# Fitting an antibody to a DUF4298 domain-containing protein

One phenylalanine sits on a helix of this DUF4298 domain-containing protein from Tissierellia, in a surface rich in tyrosines and acidic side chains. What should an antibody Fv offer such a site? All structures and outcomes here are computed, and no experiment backs them.

Target: MSDARERMEKAKETYAEVVKDNEQLRTTVSFLREAAARLEPLAQYYFEEWLEDLTDLEETEYENEIMNEDAIYTEIADQYELMKQILLIAAKYINDERSY

Starting Fv: VH: EVQLQESGPSLVKPSQTLSLTCSVTGDSLRYRFWSWIRKFPGNKLEYMGYISYDGSTNYHPSLKSRISITRDTSKNQYYLQLNSVTTEDTATYYCASGLPLVWGAGTTVTVSS VL: DIVLTQSPATLSVTPGDSVSLSCRASQSVLRFLHWYQQKSHESPRLLIKYASVSVSGIPSRFSGSGSGTDFTLSINSVETEDFGMYFCQQLLNAPFTFGGGTKLEIK

The predicted pose of the binder on its target:
Amino acid sequence: MSDARERMEKAKETYAEVVKDNEQLRTTVSFLREAAARLEPLAQYYFEEWLEDLTDLEETEYENEIMNEDAIYTEIADQYELMKQILLIAAKYINDERSY
Amino acid sequence: EVQLQESGPSLVKPSQTLSLTCSVTGDSLRYRFWSWIRKFPGNKLEYMGYISYDGSTNYHPSLKSRISITRDTSKNQYYLQLNSVTTEDTATYYCASGLPLVWGAGTTVTVSS
Amino acid sequence: DIVLTQSPATLSVTPGDSVSLSCRASQSVLRFLHWYQQKSHESPRLLIKYASVSVSGIPSRFSGSGSGTDFTLSINSVETEDFGMYFCQQLLNAPFTFGGGTKLEIK
């Protein structure tokens, strides 16, 4: 009797944590979409306009941290690498390979 | 108008150090990457590495033990050193700005005894 | 290292023909791919940046397309000054590797 009660009370504590984790996972799904959507116009600016703007501004007094060649580039490359990591985690989960 | 000009020896003996200079005019060594690229006989291009606007460097892994890229911002120049050269290092060497946007004229270096 | 495979190795055409040159990457490079032209005894010249973005001073007959692993340089109505070597280069991961090139020559 007391052993069964203790086991179920411990399970209830883990259950509560899993419920919170699932709420966070729903928020995370939305964030991934939003983060990708925000990066898209920055990437388009970098590909199409950034170099001409740098050329116009580099001989002036203006200073901006994204004038450095790798500033925007690094964020594009980093998000891509992070998305590959997220994909791997999700793929392992689906394949029942939760031991990392 | 940005212009890059390579200078240095055209002949280097095996086991010696190849040293090249890139002189930059029409721009300062700010904001961009400053690169060295070489073209082997047979039209194969190799990106050797760069020095960044902040002085940090990135080198091709196969060259990392032998290569050094440095700069002197007061002279508006940056440099290549390649140690322990062999005949396989015979190539036309280019300096270039950006990733890359503007290339120098190139200098042919022959490694021969 | 990301390997770029260019095909064909040689392309023989008559002026006025339209042609396509291929560059395939061993893994995705997103849009981080440049195209260069190099004529005999000249340094390379940037034609197309970031897969498809035009470069000032380059004739409009040059265009680029693709993303990920498959990229194409198109030349609409080849002119005699277009003969030479064409290289692709990826810029996503160091070392920033080049393709082996395509030689465009007169038929």

HC and LC mark the antibody's heavy and light chains, each numbered sequentially; residues without a chain label are the target's. The LC starts against that phenylalanine, F47, and its aromatic neighbours, while the HC faces the acidic stretch from E58 to D70. Each round is compared with the parent, the best design so far.

## Round 1: HC Y31F/Y53K, LC K49R/L92F

Problem: What happens when two HC tyrosines change along with two LC residues?

Solution: The modelled interface deteriorates sharply. In the parent, HC Y31 lies against L54, E58 and M67 and hydrogen-bonds to E63, while HC Y53 hydrogen-bonds to D70. Both hydroxyls go, but the variant cannot be placed reliably, and no single substitution can be blamed.

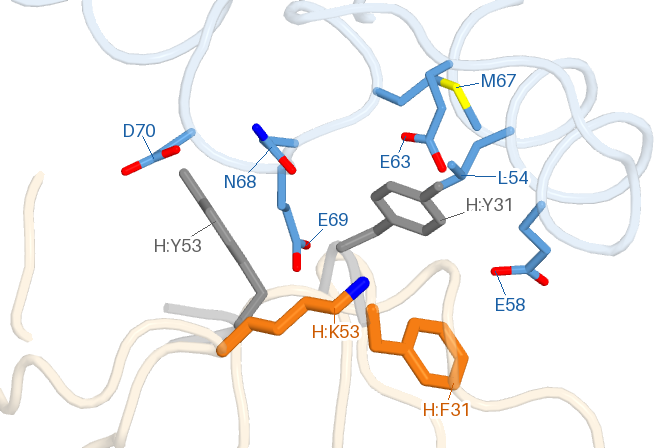
HC Y31F/Y53K overlaid on the parent's pose near E63 and D70, with old side chains gray, new ones orange and target residues blue. The close-ups each come from a single predicted structure, whose polar contacts are dashed; the text goes by what most predictions agree on, which may be fewer bonds.

## Round 2: HC Y31R/Y53K, LC L92F

Problem: Do two positive charges suit this acidic surface?

Solution: This set is predicted to destabilize the complex severely, leaving its geometry uncertain. Complementary charge apparently cannot make up for replacing both tyrosines and LC L92, which rests on A77 and Y80.

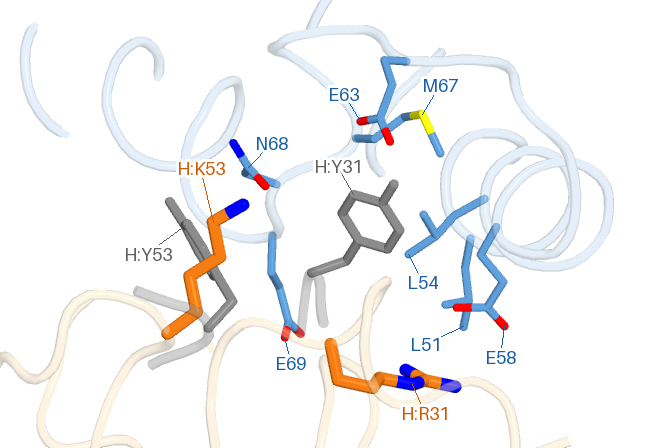
HC Y31R/Y53K overlaid on the parent's pose near E58, E63 and N68.

## Round 3: LC Y50L

Problem: Can leucine stand in for this CDR-L2 tyrosine?

Solution: The modelled interface deteriorates greatly. LC Y50 nestles against Y46 and F47 and hydrogen-bonds to Y46. Leucine offers neither a flat ring nor a hydroxyl, and no dependable pose emerges.

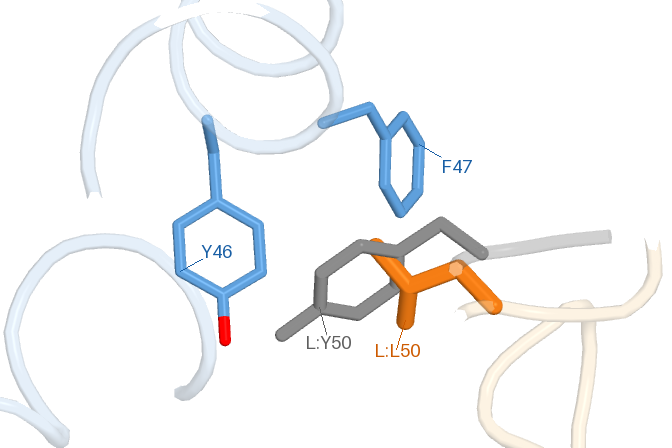
LC Y50L beside Y46 and F47.

## Round 4: LC Y50P

Problem: How does proline fare at the same position?

Solution: It is predicted to destabilize the complex, though less than leucine. The pose is again uncertain, so that difference goes unexplained. Both results suggest that Y46 and F47 prefer an aromatic partner.

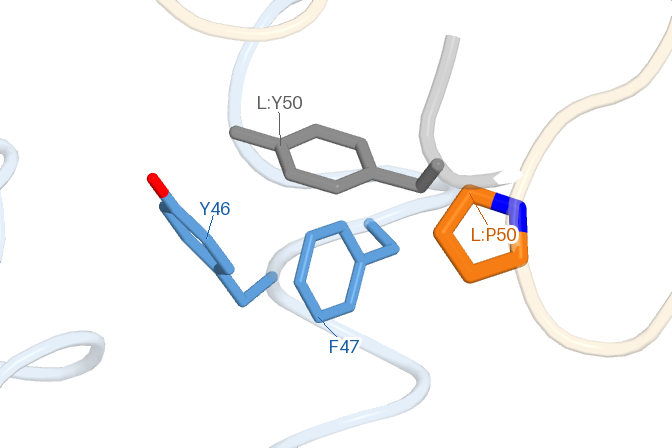
LC Y50P beside Y46 and F47.

## Round 5: LC L30I

Problem: Does it matter where this CDR-L1 side chain branches?

Solution: The modelled interface holds steady, and the parent stays. Isoleucine leans on Y80 as leucine does, presumably burying a similar nonpolar surface.

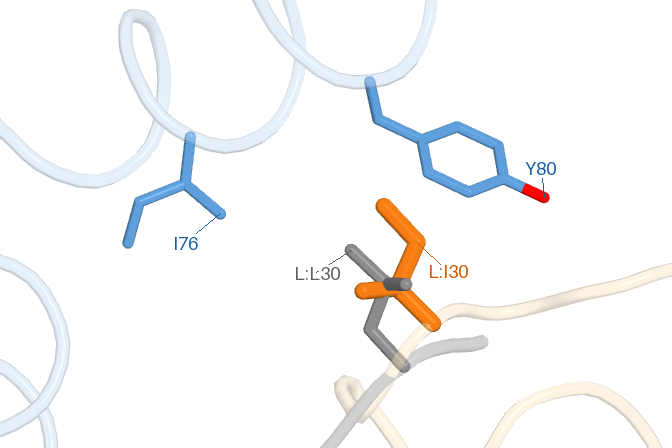
LC L30I near I76 and Y80.

## Round 6: HC F33K/G98H, LC L30I/R31F

Problem: What comes of trading ring for charge in CDR-H1 and charge for ring in CDR-L1, alongside the other substitutions?

Solution: Together they are predicted to destabilize the complex. HC K33 forms a salt bridge with D70, HC H98 meets E69, and LC F31 adds I76 to its contact with F47. However, the HC F33 ring no longer covers E69 and D70, LC F32 leaves F47, and LC Y50 leaves Y46. The lost aromatic packing may outweigh the gains.

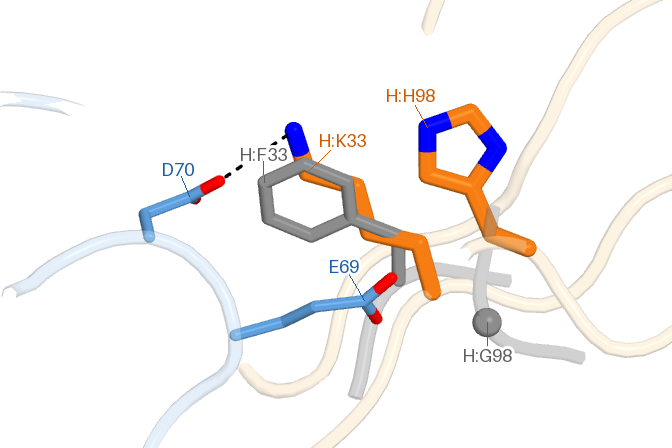
HC F33K/G98H beside E69 and D70.

## Round 7: HC Y53E

Problem: How does glutamate do in CDR-H2?

Solution: The modelled interface deteriorates. HC E53 still touches N68 but loses the tyrosine's packing and hydrogen bond with D70. A carboxylate is probably unwelcome so near E69 and D70.

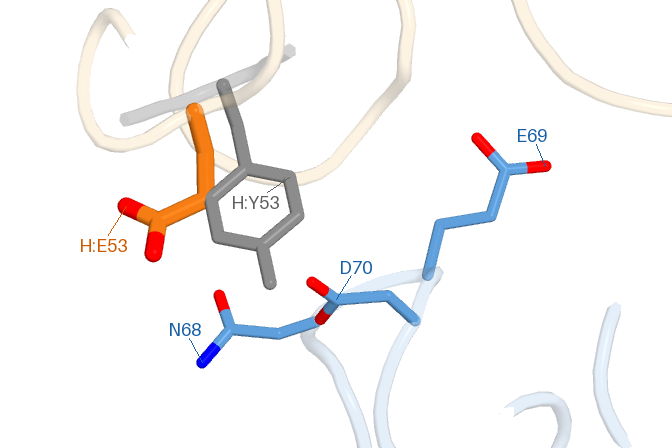
HC Y53E near N68, E69 and D70.

## Round 8: HC Y31L

Problem: Is a hydrophobic side chain enough at this CDR-H1 position?

Solution: Leucine is predicted to destabilize the complex, and the binding geometry becomes unclear. This substitution isolates HC Y31, which likely matters because it both spreads a ring over L54 and M67 and reaches E63 with a hydroxyl.

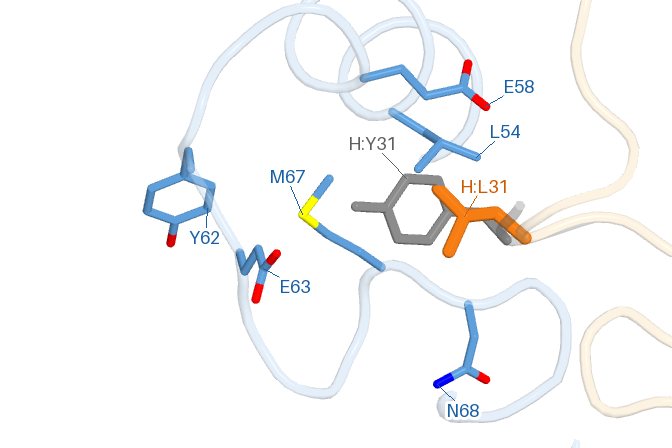
HC Y31L near L54, E58, E63 and M67.

## Round 9: HC Y53S, LC S28P/L91S

Problem: What do two serines and a proline bring?

Solution: The modelled interface improves, and this variant becomes the parent. HC S53 gives up D70 but hydrogen-bonds to N68, without glutamate's charge. LC P28 only grazes Y80, like the serine before it, and LC S91 loses a backbone hydrogen bond to Y73. The LC Y50 hydrogen bond to Y46 also goes, hinting that the ring matters more there. These contacts do not explain the gain, and the credit cannot be divided.

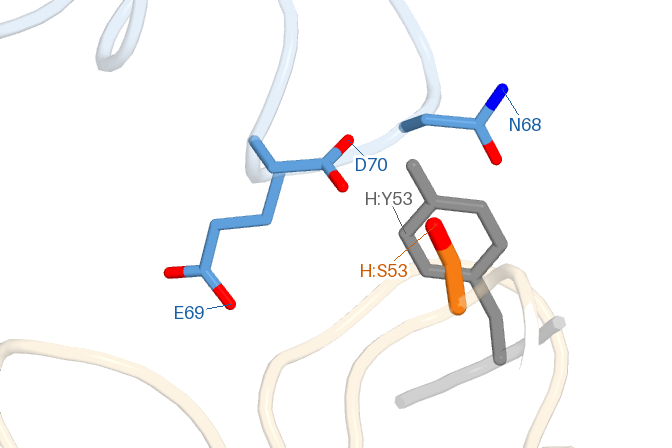
HC Y53S near N68, E69 and D70.

## Round 10: HC D27R, LC K49Y/Y50L

Problem: What if a CDR-H1 charge is reversed while the LC tyrosine moves back one position?

Solution: The combination is predicted to destabilize the complex. HC R27 turns a like-charge approach to E58 into a salt bridge and hydrogen-bonds to T55. But LC L50 keeps only F47, losing Y46, and LC Y49 merely brushes F47. Given round 3, LC Y50L is the likeliest cause.

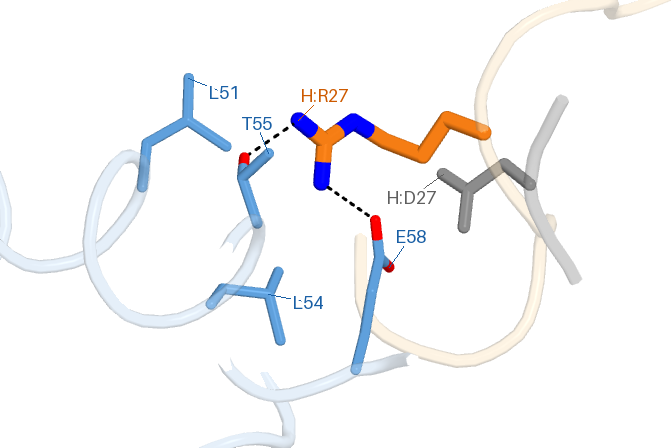
HC D27R near T55 and E58.

## Round 11: HC R30L/Y31G/G98F, LC F32R

Problem: How does the complex respond to changes in CDR-H1, CDR-H3 and CDR-L1 at once?

Solution: Its modelled interface deteriorates drastically, with no trustworthy pose. The substitutions remove the HC R30 salt bridge to E63, the HC Y31 side chain, and the LC F32 ring lodged among F47, Y73 and I76. Any of these losses could contribute.

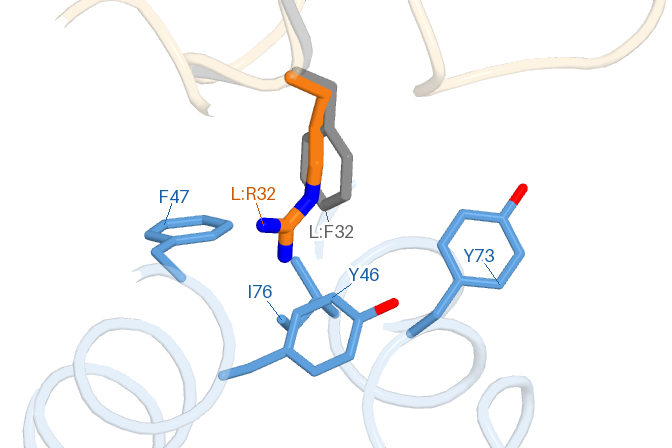
LC F32R overlaid on the parent's pose among Y46, F47, Y73 and I76.

## Round 12: HC Y31E/S52A, LC F32V/S91D

Problem: What follows from introducing two acids and two small nonpolar residues?

Solution: They are predicted to destabilize the complex strongly, and its arrangement is unresolved. Both HC Y31 and LC F32 again lose their rings. In the parent's pose, HC E31 would also face E58 and E63, probably adding repulsion.

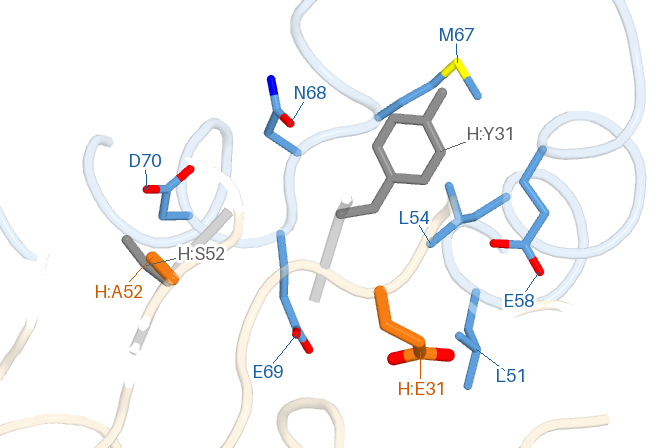
HC Y31E/S52A overlaid on the parent's pose near E58, E69 and D70.

## Round 13: HC L99N

Problem: Does a polar side chain matter here in CDR-H3?

Solution: The modelled interface is essentially unchanged, so HC L99 stays. Both residues hydrogen-bond to E69 through the backbone, which may explain the tolerance.

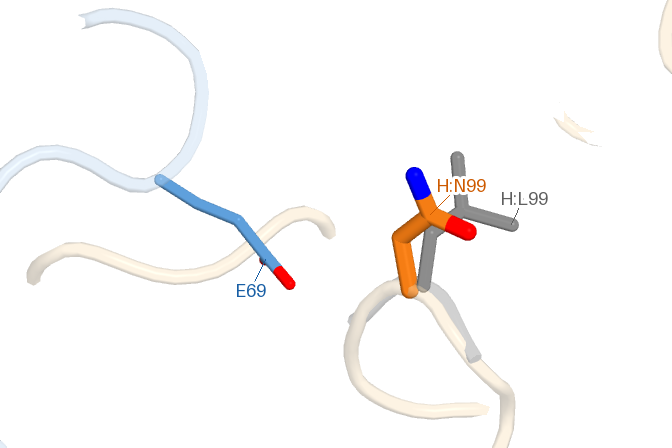
HC L99N beside E69.

## Round 14: LC L30W

Problem: How does tryptophan fare where isoleucine was tried?

Solution: It is predicted to stabilize the complex and is carried forward. Leucine reaches only Y80, whereas LC W30 also spans L39, A43 and F47 and gains a backbone hydrogen bond to Y80. LC P28 now settles against Y80 and K84. The broad indole seems to fill a hydrophobic patch that the smaller side chains leave open.

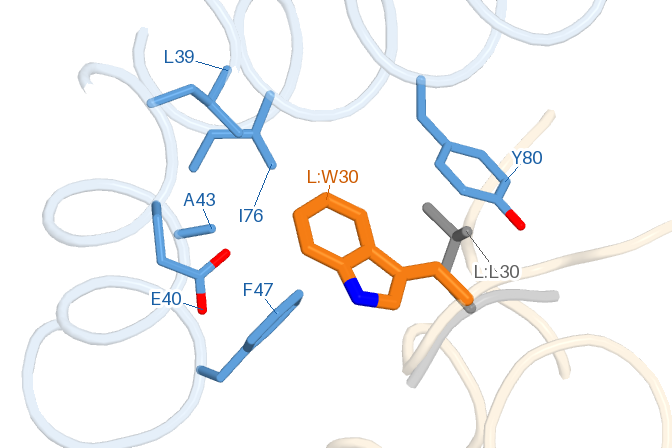
LC L30W among L39, A43, F47 and Y80.

## Round 15: LC N93Q

Problem: What does a longer amide do in CDR-L3?

Solution: The modelled interface neither improves nor deteriorates appreciably, and the parent stands. Glutamine preserves the hydrogen bond to E81, though not asparagine's packing against it.

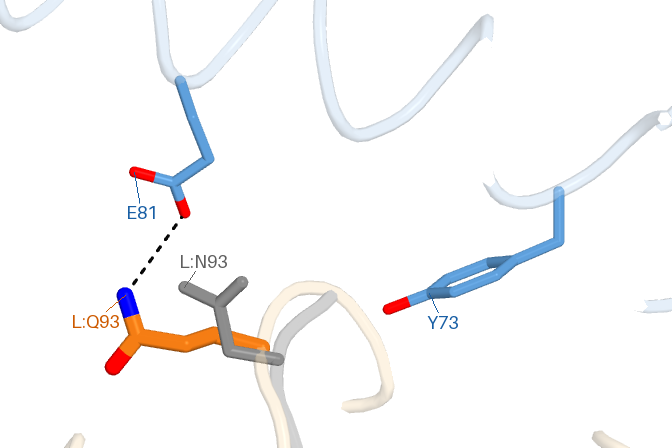
LC N93Q near Y73 and E81.

## Round 16: HC W34Q, LC S52T/N93Q/A94P

Problem: What happens when that glutamine comes with three other substitutions?

Solution: The modelled interface improves, and all four are kept. LC Q93 still bonds to E81, LC P94 skims Y73 as alanine does, and neither HC position 34 nor LC position 52 touches the target consistently. HC D27 no longer crowds E58. Since LC N93Q alone is neutral, the others probably contribute, perhaps by shaping the loops, but the direct contacts offer little explanation.

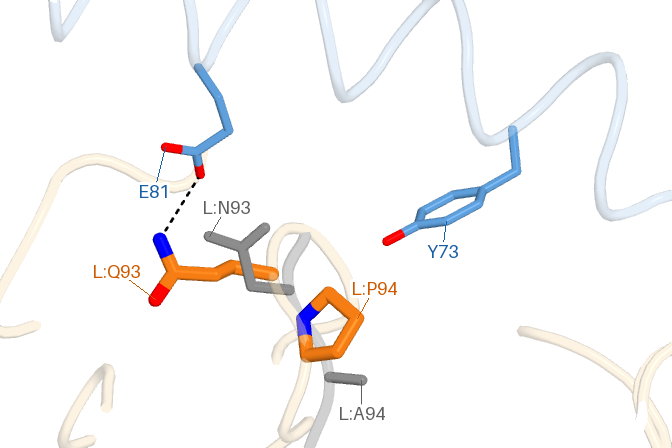
LC N93Q/A94P near Y73 and E81.

## What this target wants from a binder

The best design carries HC W34Q/Y53S and LC S28P/L30W/S52T/L91S/N93Q/A94P. It is predicted to stabilize the complex greatly relative to the start, and its interface is modelled with confidence.

Final Fv: VH: EVQLQESGPSLVKPSQTLSLTCSVTGDSLRYRFQSWIRKFPGNKLEYMGYISSDGSTNYHPSLKSRISITRDTSKNQYYLQLNSVTTEDTATYYCASGLPLVWGAGTTVTVSS VL: DIVLTQSPATLSVTPGDSVSLSCRASQPVWRFLHWYQQKSHESPRLLIKYATVSVSGIPSRFSGSGSGTDFTLSINSVETEDFGMYFCQQSLQPPFTFGGGTKLEIK

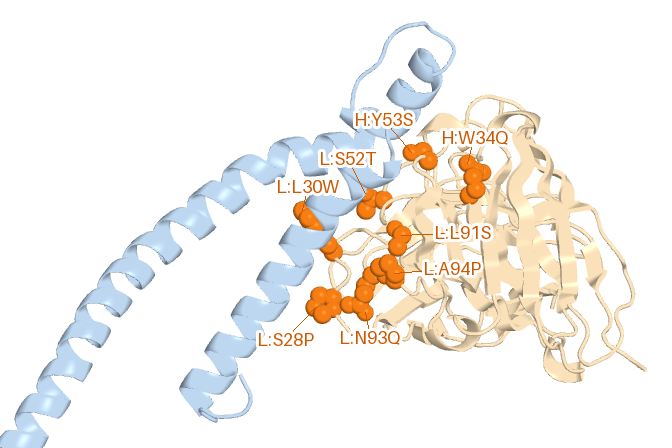
The final complex, with the target pale blue, the antibody pale orange and the substituted side chains as orange spheres.

On the helices, the predictions favor LC aromatics: tryptophan at 30 across L39, A43, F47 and Y80, tyrosine at 50 against Y46 and F47, and phenylalanine at 32 among F47, Y73 and I76, though that ring is never tested alone. LC L92 covers A77 and Y80, and either amide at LC 93 serves E81.

On the acidic stretch, they favor keeping HC Y31 for its packing and its bond to E63, supported by HC R30 and R32 pairing with E63 and E69, and HC F33 over E69 and D70. Small, neutral serine fits at HC 53, while HC 99 tolerates leucine or asparagine.

The predictions argue against replacing HC Y31 or LC Y50, placing an acid near D70, or giving up aromatic packing for a new salt bridge.